# A minibinder for spermidine N1-acetyltransferase, side chain by side chain

The target is spermidine N1-acetyltransferase: MVTKLRPLERKDLGFIHQLDNERATMAFWFEEPYESLDELTTLYDKHIHDERERRFVVDVDDEFAGILELVDIDFLHRTTEIQIIIDRSFRGRGLATVAMRKGLDYAFNMINMFKVYLFVDVDNARGLHVYKKLGFVEEGRLRKHFFANGQYHDSFIMGIFKQEIKD

The starting minibinder is: GLDELIREFMREMDEILEKLRNAKTEEDIRKYALEGFKIMAKYYEPILKEAAKTGSESDEYIAVHLFPEYFAEIIDLAFNR

Predicted starting complex, target first:
Amino acid sequence: MVTKLRPLERKDLGFIHQLDNERATMAFWFEEPYESLDELTTLYDKHIHDERERRFVVDVDDEFAGILELVDIDFLHRTTEIQIIIDRSFRGRGLATVAMRKGLDYAFNMINMFKVYLFVDVDNARGLHVYKKLGFVEEGRLRKHFFANGQYHDSFIMGIFKQEIKD
Amino acid sequence: GLDELIREFMREMDEILEKLRNAKTEEDIRKYALEGFKIMAKYYEPILKEAAKTGSESDEYIAVHLFPEYFAEIIDLAFNR
């Protein structure tokens, strides 16, 4: 099994649209579930050249397994937010951990970030465990951070420096 | 420790979920779903007890939500094929 990150391409938007319709997560440009493919394509065209963002496909043996994003890249303070979504059919294989390590490597070693952070739903136990295992440190809890499925959810904000990455 | 318990639980659960995902007969579906519930029962009290000792809010949230997450996945894989 060969797992890699590759740049997001227009051809991947059908797979991303399916993820969005599963109501799996809120992404910056996927703020609402059930966006049409046409709307997603418009967002892609608007954001693909934004140098404050890097979007990768998590590719497993040439199959789309998920998406990893670096967003809100701040080149002055050298900080960025990381986001990951693994397609449901690829979960339970350790892919989130592998993809996150590759994304952190890119953030720290290719675009010279100082700190990477994320938000994770306090109800997302498997995600929380993955991030703590990688070395992310809890920095706070945001009360009623986002609305999904008829209710507000709290999130943990977690951060990591390059030297804190665990093997 | 808590981390070791969670790792063991998740490893055992992920193995059963993969078998359930690939199951072809109703007999195997019932067998693997039952094994999944037995694994949850085995780890429930130990994980909750260890999480309570850490004083970490995120550890307690992990412990509370791991079981509903896996329960929902077993139900989905068994009944939404």

All structures and binding outcomes here are computational predictions, not measurements.

## The middle of helix 3

Versus the starting design, our first incumbent, p.Tyr61Arg/p.Leu66Tyr is predicted to be a far weaker binder. Originally, binder Tyr61 rests against target Val122 and Phe156 and hydrogen-bonds to Arg141, while binder Leu66 meets target Ala125. The candidate cannot be placed reliably on the target, so its contacts offer no explanation.

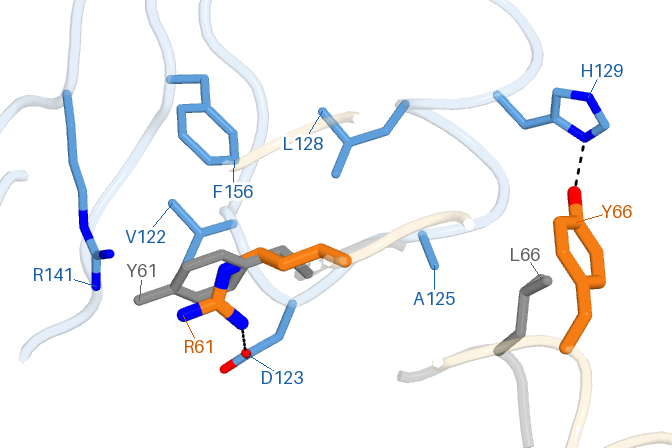
The p.Tyr61Arg/p.Leu66Tyr sites, with old side chains gray, new ones orange and target residues, including Val122, Ala125, Arg141 and Phe156, blue. Here and below, any dashes link polar atoms that lie close in one sampled model; the description keeps to bonds found in a majority of the models.

## Across helices 1 and 3

The candidate carrying p.Arg7Asp/p.His65Asn outperforms the incumbent in predicted binding and replaces it. Binder Arg7 puts a positive charge beside target Lys133, whereas Asp7 forms a salt bridge with that lysine and a hydrogen bond to His129. Binder Asn65 still touches target Asp123 but lacks the histidine's hydrogen bond. Charge reversal is a plausible explanation, though neither mutation is tested alone.

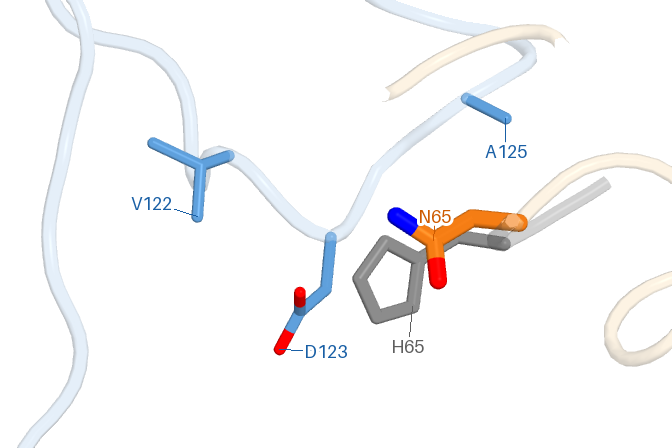
The p.His65Asn site beside target Val122, Asp123 and Ala125.

The computed outcome of p.Asp7His/p.Tyr70Phe is a loss of binding. Binder His7 hydrogen-bonds to target Lys133, giving up the salt bridge and the bond to His129. Binder Phe70 lies against target Arg126 as the tyrosine does, so suspicion falls on the missing negative charge.

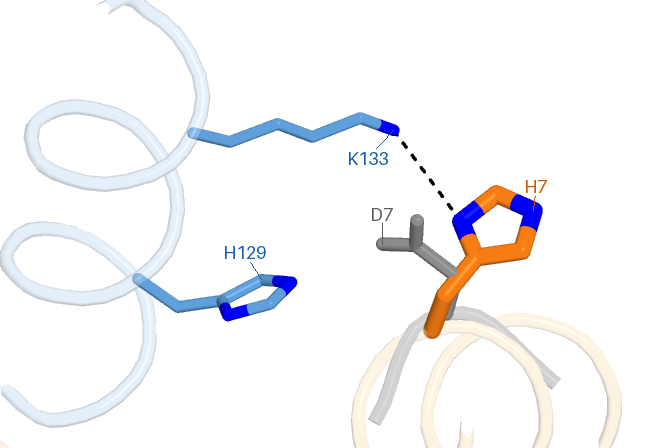
The p.Asp7His site with target His129 and Lys133.

With p.Ile6Val/p.Asp7Pro in place, the target is expected to be held less well than by the incumbent. Both new residues touch target His129, but the aspartate's polar interactions disappear. Proline also lacks a backbone amide hydrogen and may disturb helix 1.

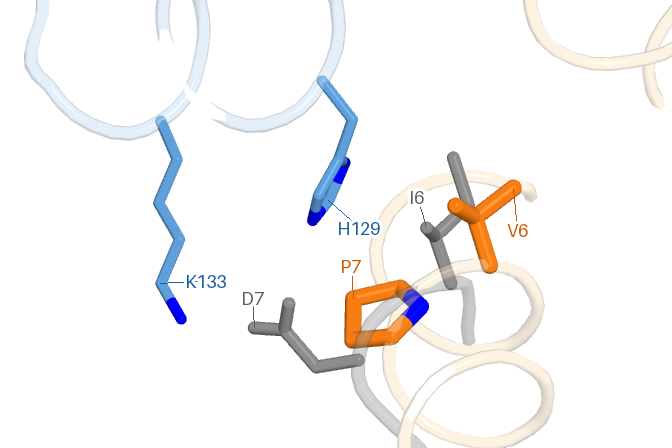
The p.Ile6Val/p.Asp7Pro sites facing target His129 and Lys133.

## The early turns of helix 3

Against the incumbent, p.Tyr61Arg/p.Asn65Trp is modelled as the weaker binder. Target Asp123 gains a salt bridge from binder Arg61 and a hydrogen bond from Trp65. However, Arg61 sits near the positive target Arg141, the tyrosine's hydrogen-bond partner, and binder Ser58 loses interactions with target Glu138 and Phe156. These costs may together outweigh the gains.

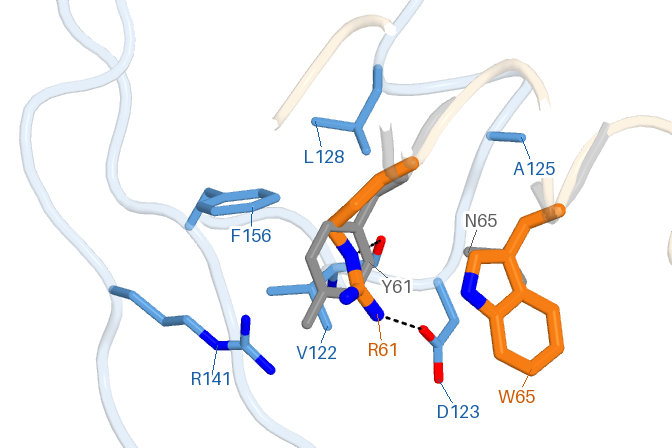
The p.Tyr61Arg/p.Asn65Trp sites among target Val122, Asp123, Arg141 and Phe156.

Carrying p.Ser58Leu, the binder beats the incumbent in predicted binding, and the mutation is kept. Binder Ser58 hydrogen-bonds to target Lys132 and Glu138; leucine instead leans on Lys132, whose long hydrocarbon stem suits a nonpolar neighbor. Binder Asp3 and Asp14 gain salt bridges to target Lys132 and Arg126, respectively. Binder Glu57 escapes the like charge of target Glu138 but loses its bridge to Arg141, so the benefit may reflect a wider resettling of the interface.

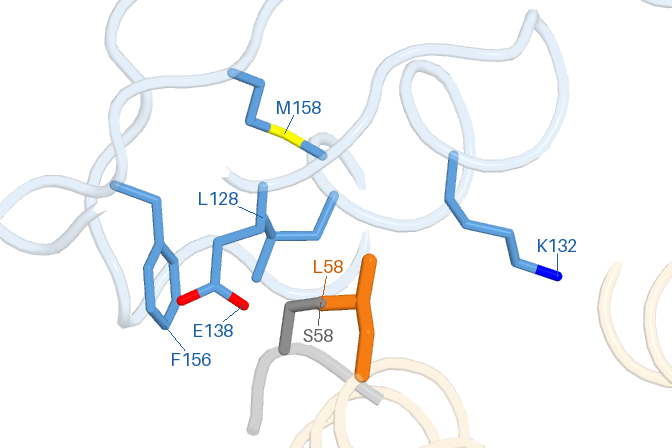
The p.Ser58Leu site near target Lys132, Glu138 and Phe156.

## Around the target helix bearing Arg126 and His129

For p.Met10Tyr/p.Tyr70Trp, the predicted result is a large drop in binding. Binder Tyr10 keeps methionine's contacts with target Arg126 and His129 and adds a hydrogen bond to the Arg126 backbone. Yet binder Trp70 only grazes that arginine, and binder Leu66 and Glu69 stop packing against it. The bulkier rings may prevent a close fit.

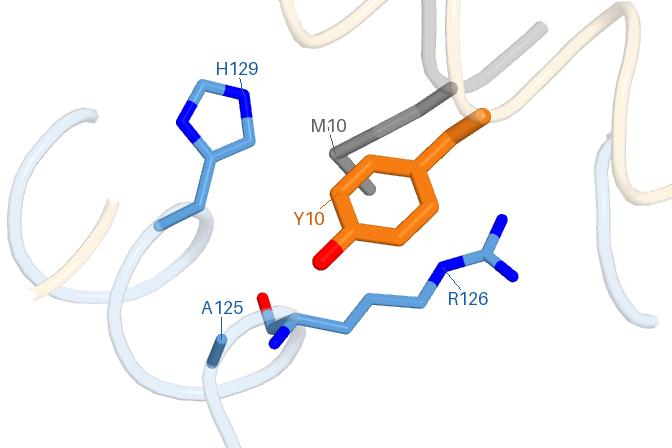
The p.Met10Tyr site against target Ala125, Arg126 and His129.

With p.Tyr61Arg alone, modelled binding is about as good as the incumbent's, and tyrosine stays. The arginine retains contact with target Val122 and Phe156, and its salt bridge to Asp123 may offset repulsion from Arg141. This tolerance casts suspicion on its earlier companions, Tyr66 and Trp65, although the surrounding binder has since changed.

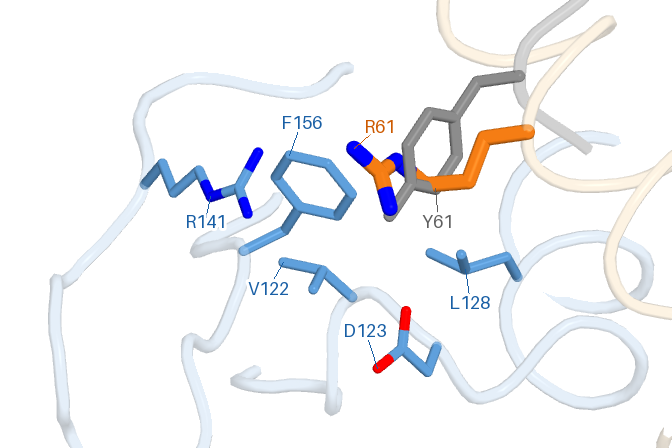
The p.Tyr61Arg site with target Val122, Asp123, Arg141 and Phe156.

Relative to the incumbent, p.Asp7Ala/p.Ile62Val is expected to bind much more weakly. Binder Ala7 can neither pair with target Lys133 nor hydrogen-bond to His129. Binder Ile62 spans target Leu128, His129 and Lys132, while valine, one carbon smaller, reaches only His129. Both losses could contribute.

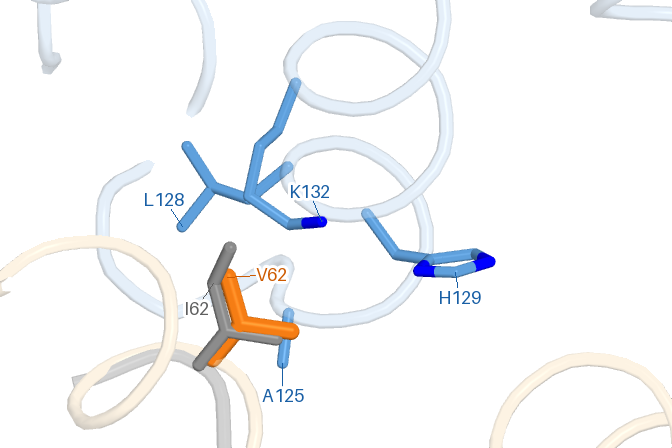
The p.Ile62Val site beside target Leu128, His129 and Lys132.

A candidate bearing p.Glu69Asn/p.Tyr70Gln roughly matches the incumbent in computed binding and is set aside. Binder positions 69 and 73 lose their salt bridges to target Arg126. New hydrogen bonds may compensate, running from Asn69 to the target's Asp123 backbone and from Gln70 to Arg126.

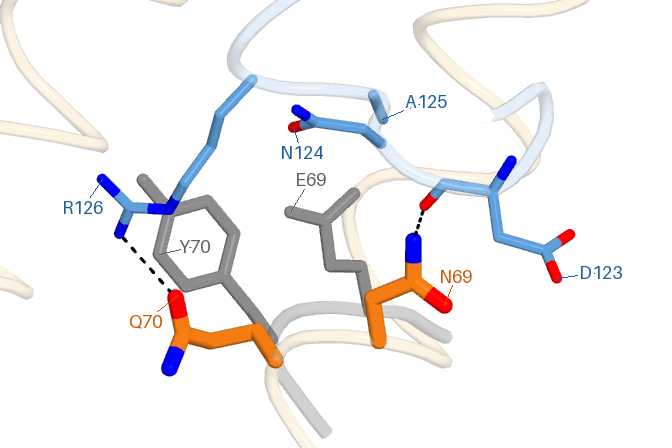
The p.Glu69Asn/p.Tyr70Gln sites along target Asp123, Asn124, Ala125 and Arg126.

The predicted effect of p.Asp3Glu on binding is essentially no change, so aspartate remains. Binder Asp3 touches target His129 and Lys133 and pairs with Lys132; the longer glutamate keeps only the Lys133 contact. That particular salt bridge appears dispensable.

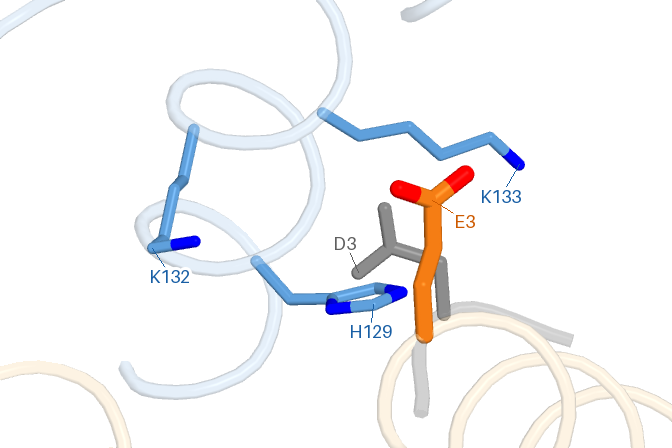
The p.Asp3Glu site near target His129, Lys132 and Lys133.

With p.Asp59Asn, the target is predicted to be engaged about as well as by the incumbent, which stays. The binder's salt bridge to target Lys132 becomes a hydrogen bond, suggesting that a neutral polar partner suffices here.

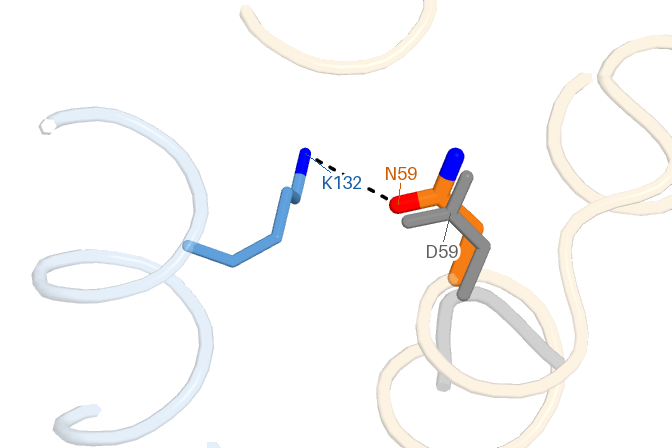
The p.Asp59Asn site and target Lys132.

## The target loops at Gly92 and Asn124

The modelled outcome of p.Asp14Glu/p.Glu69Tyr is improved binding, and both mutations carry forward. Binder Glu14 keeps contact with target Gly92 and extends to Arg91, while binder Glu18 now meets target Ser89. Binder Tyr69 lies against target Asn124 and Arg126, hydrogen-bonding to the latter. Positions 14, 69 and 73 of the binder all give up salt bridges to Arg126, so fit may matter more than charge here, though neither mutation can be credited separately.

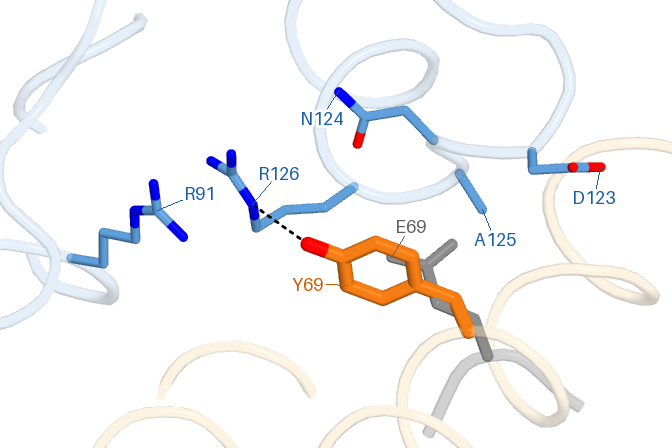
The p.Glu69Tyr site with target Arg91, Asn124 and Arg126.

Versus this incumbent, p.Met10Tyr is predicted to be the weaker binder by far. The tyrosine leaves target His129 for Gly92, bonding to its backbone while still touching Arg126, and binder Tyr69 loses target Asn124. Tyr10 adds a hydrogen bond in both candidates that carry it, yet both fare badly, suggesting that flexible methionine fits where a rigid ring does not.

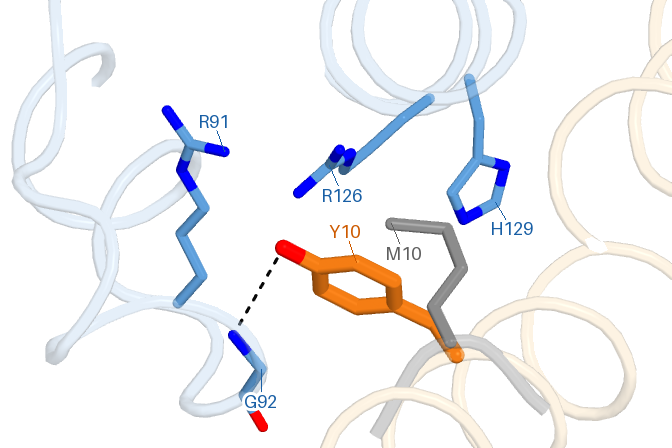
The p.Met10Tyr site among target Gly92, Arg126 and His129.

The binder carrying p.Asn65Met is about level with the incumbent in expected binding, and asparagine stays. By now binder Asn65 only brushes target Ala125, and methionine merely skims Val122, Asp123 and Ala125. Neither seems to contribute much.

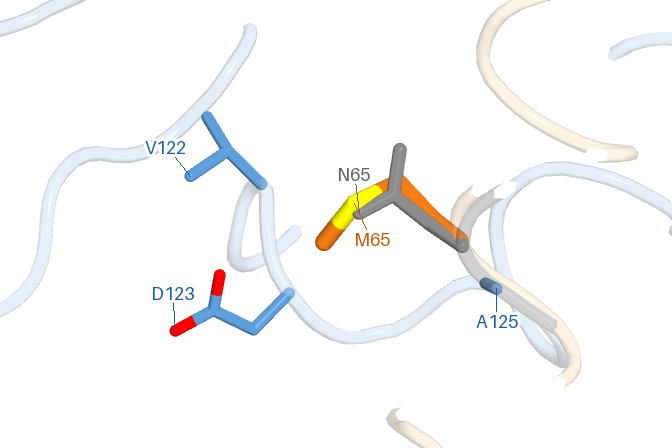
The p.Asn65Met site near target Val122, Asp123 and Ala125.

With p.Arg11Gly/p.Glu14Lys in place, computed binding is worse than the incumbent's. Binder position 11 loses its faint contact with target Gly92, Lys14 touches target Gly92 and Arg93 but leaves Arg91, and binder Glu18 parts from target Ser89. Glycine may loosen the helix, and lysine may be unwelcome beside an arginine-rich loop.

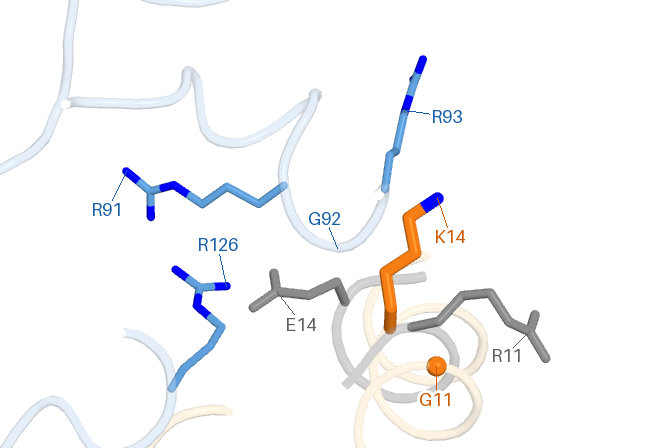
The p.Arg11Gly/p.Glu14Lys sites beside target Arg91, Gly92, Arg93 and Arg126.

## The whole interface

The best design combines p.Arg7Asp/p.Asp14Glu/p.Ser58Leu/p.His65Asn/p.Glu69Tyr. It has a confidently modelled interface and is predicted to bind far better than the start.

Its sequence is: GLDELIDEFMREMEEILEKLRNAKTEEDIRKYALEGFKIMAKYYEPILKEAAKTGSELDEYIAVNLFPYYFAEIIDLAFNR

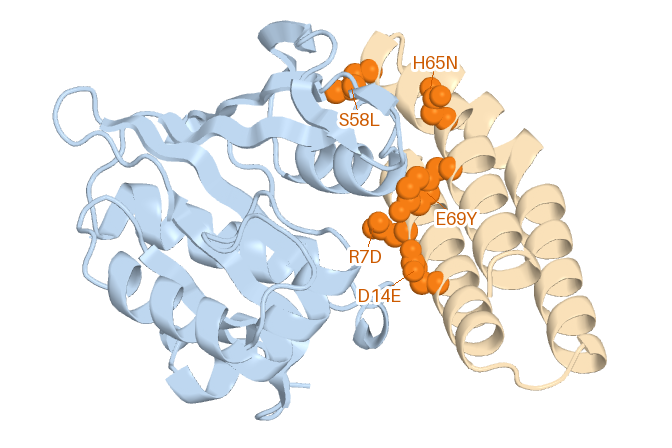
The final complex, with the target pale blue, the binder pale orange and side chains that differ from the start as orange spheres.

The predictions favor a binder that meets the target helix from Ala125 to Lys133 with well-placed negative charge and nonpolar side chains. On binder helix 1, that means aspartate at 7 facing target Lys133 and methionine at 10 against Arg126 and His129. On helix 3, it means leucine at 58 against target Lys132, supported by binder Ile62 and Leu66. Binder Glu14 and Tyr69 are favored as a pair reaching the neighboring target loops.

There is more latitude at binder positions 3, 59, 61 and 65, which accept glutamate, asparagine, arginine and methionine, respectively. The clearest thing to avoid is tyrosine at 10. Paired mutations also argue, less decisively, against replacing Asp7, shortening Ile62, placing bulkier rings at 65, 66 or 70, and combining glycine at 11 with lysine at 14.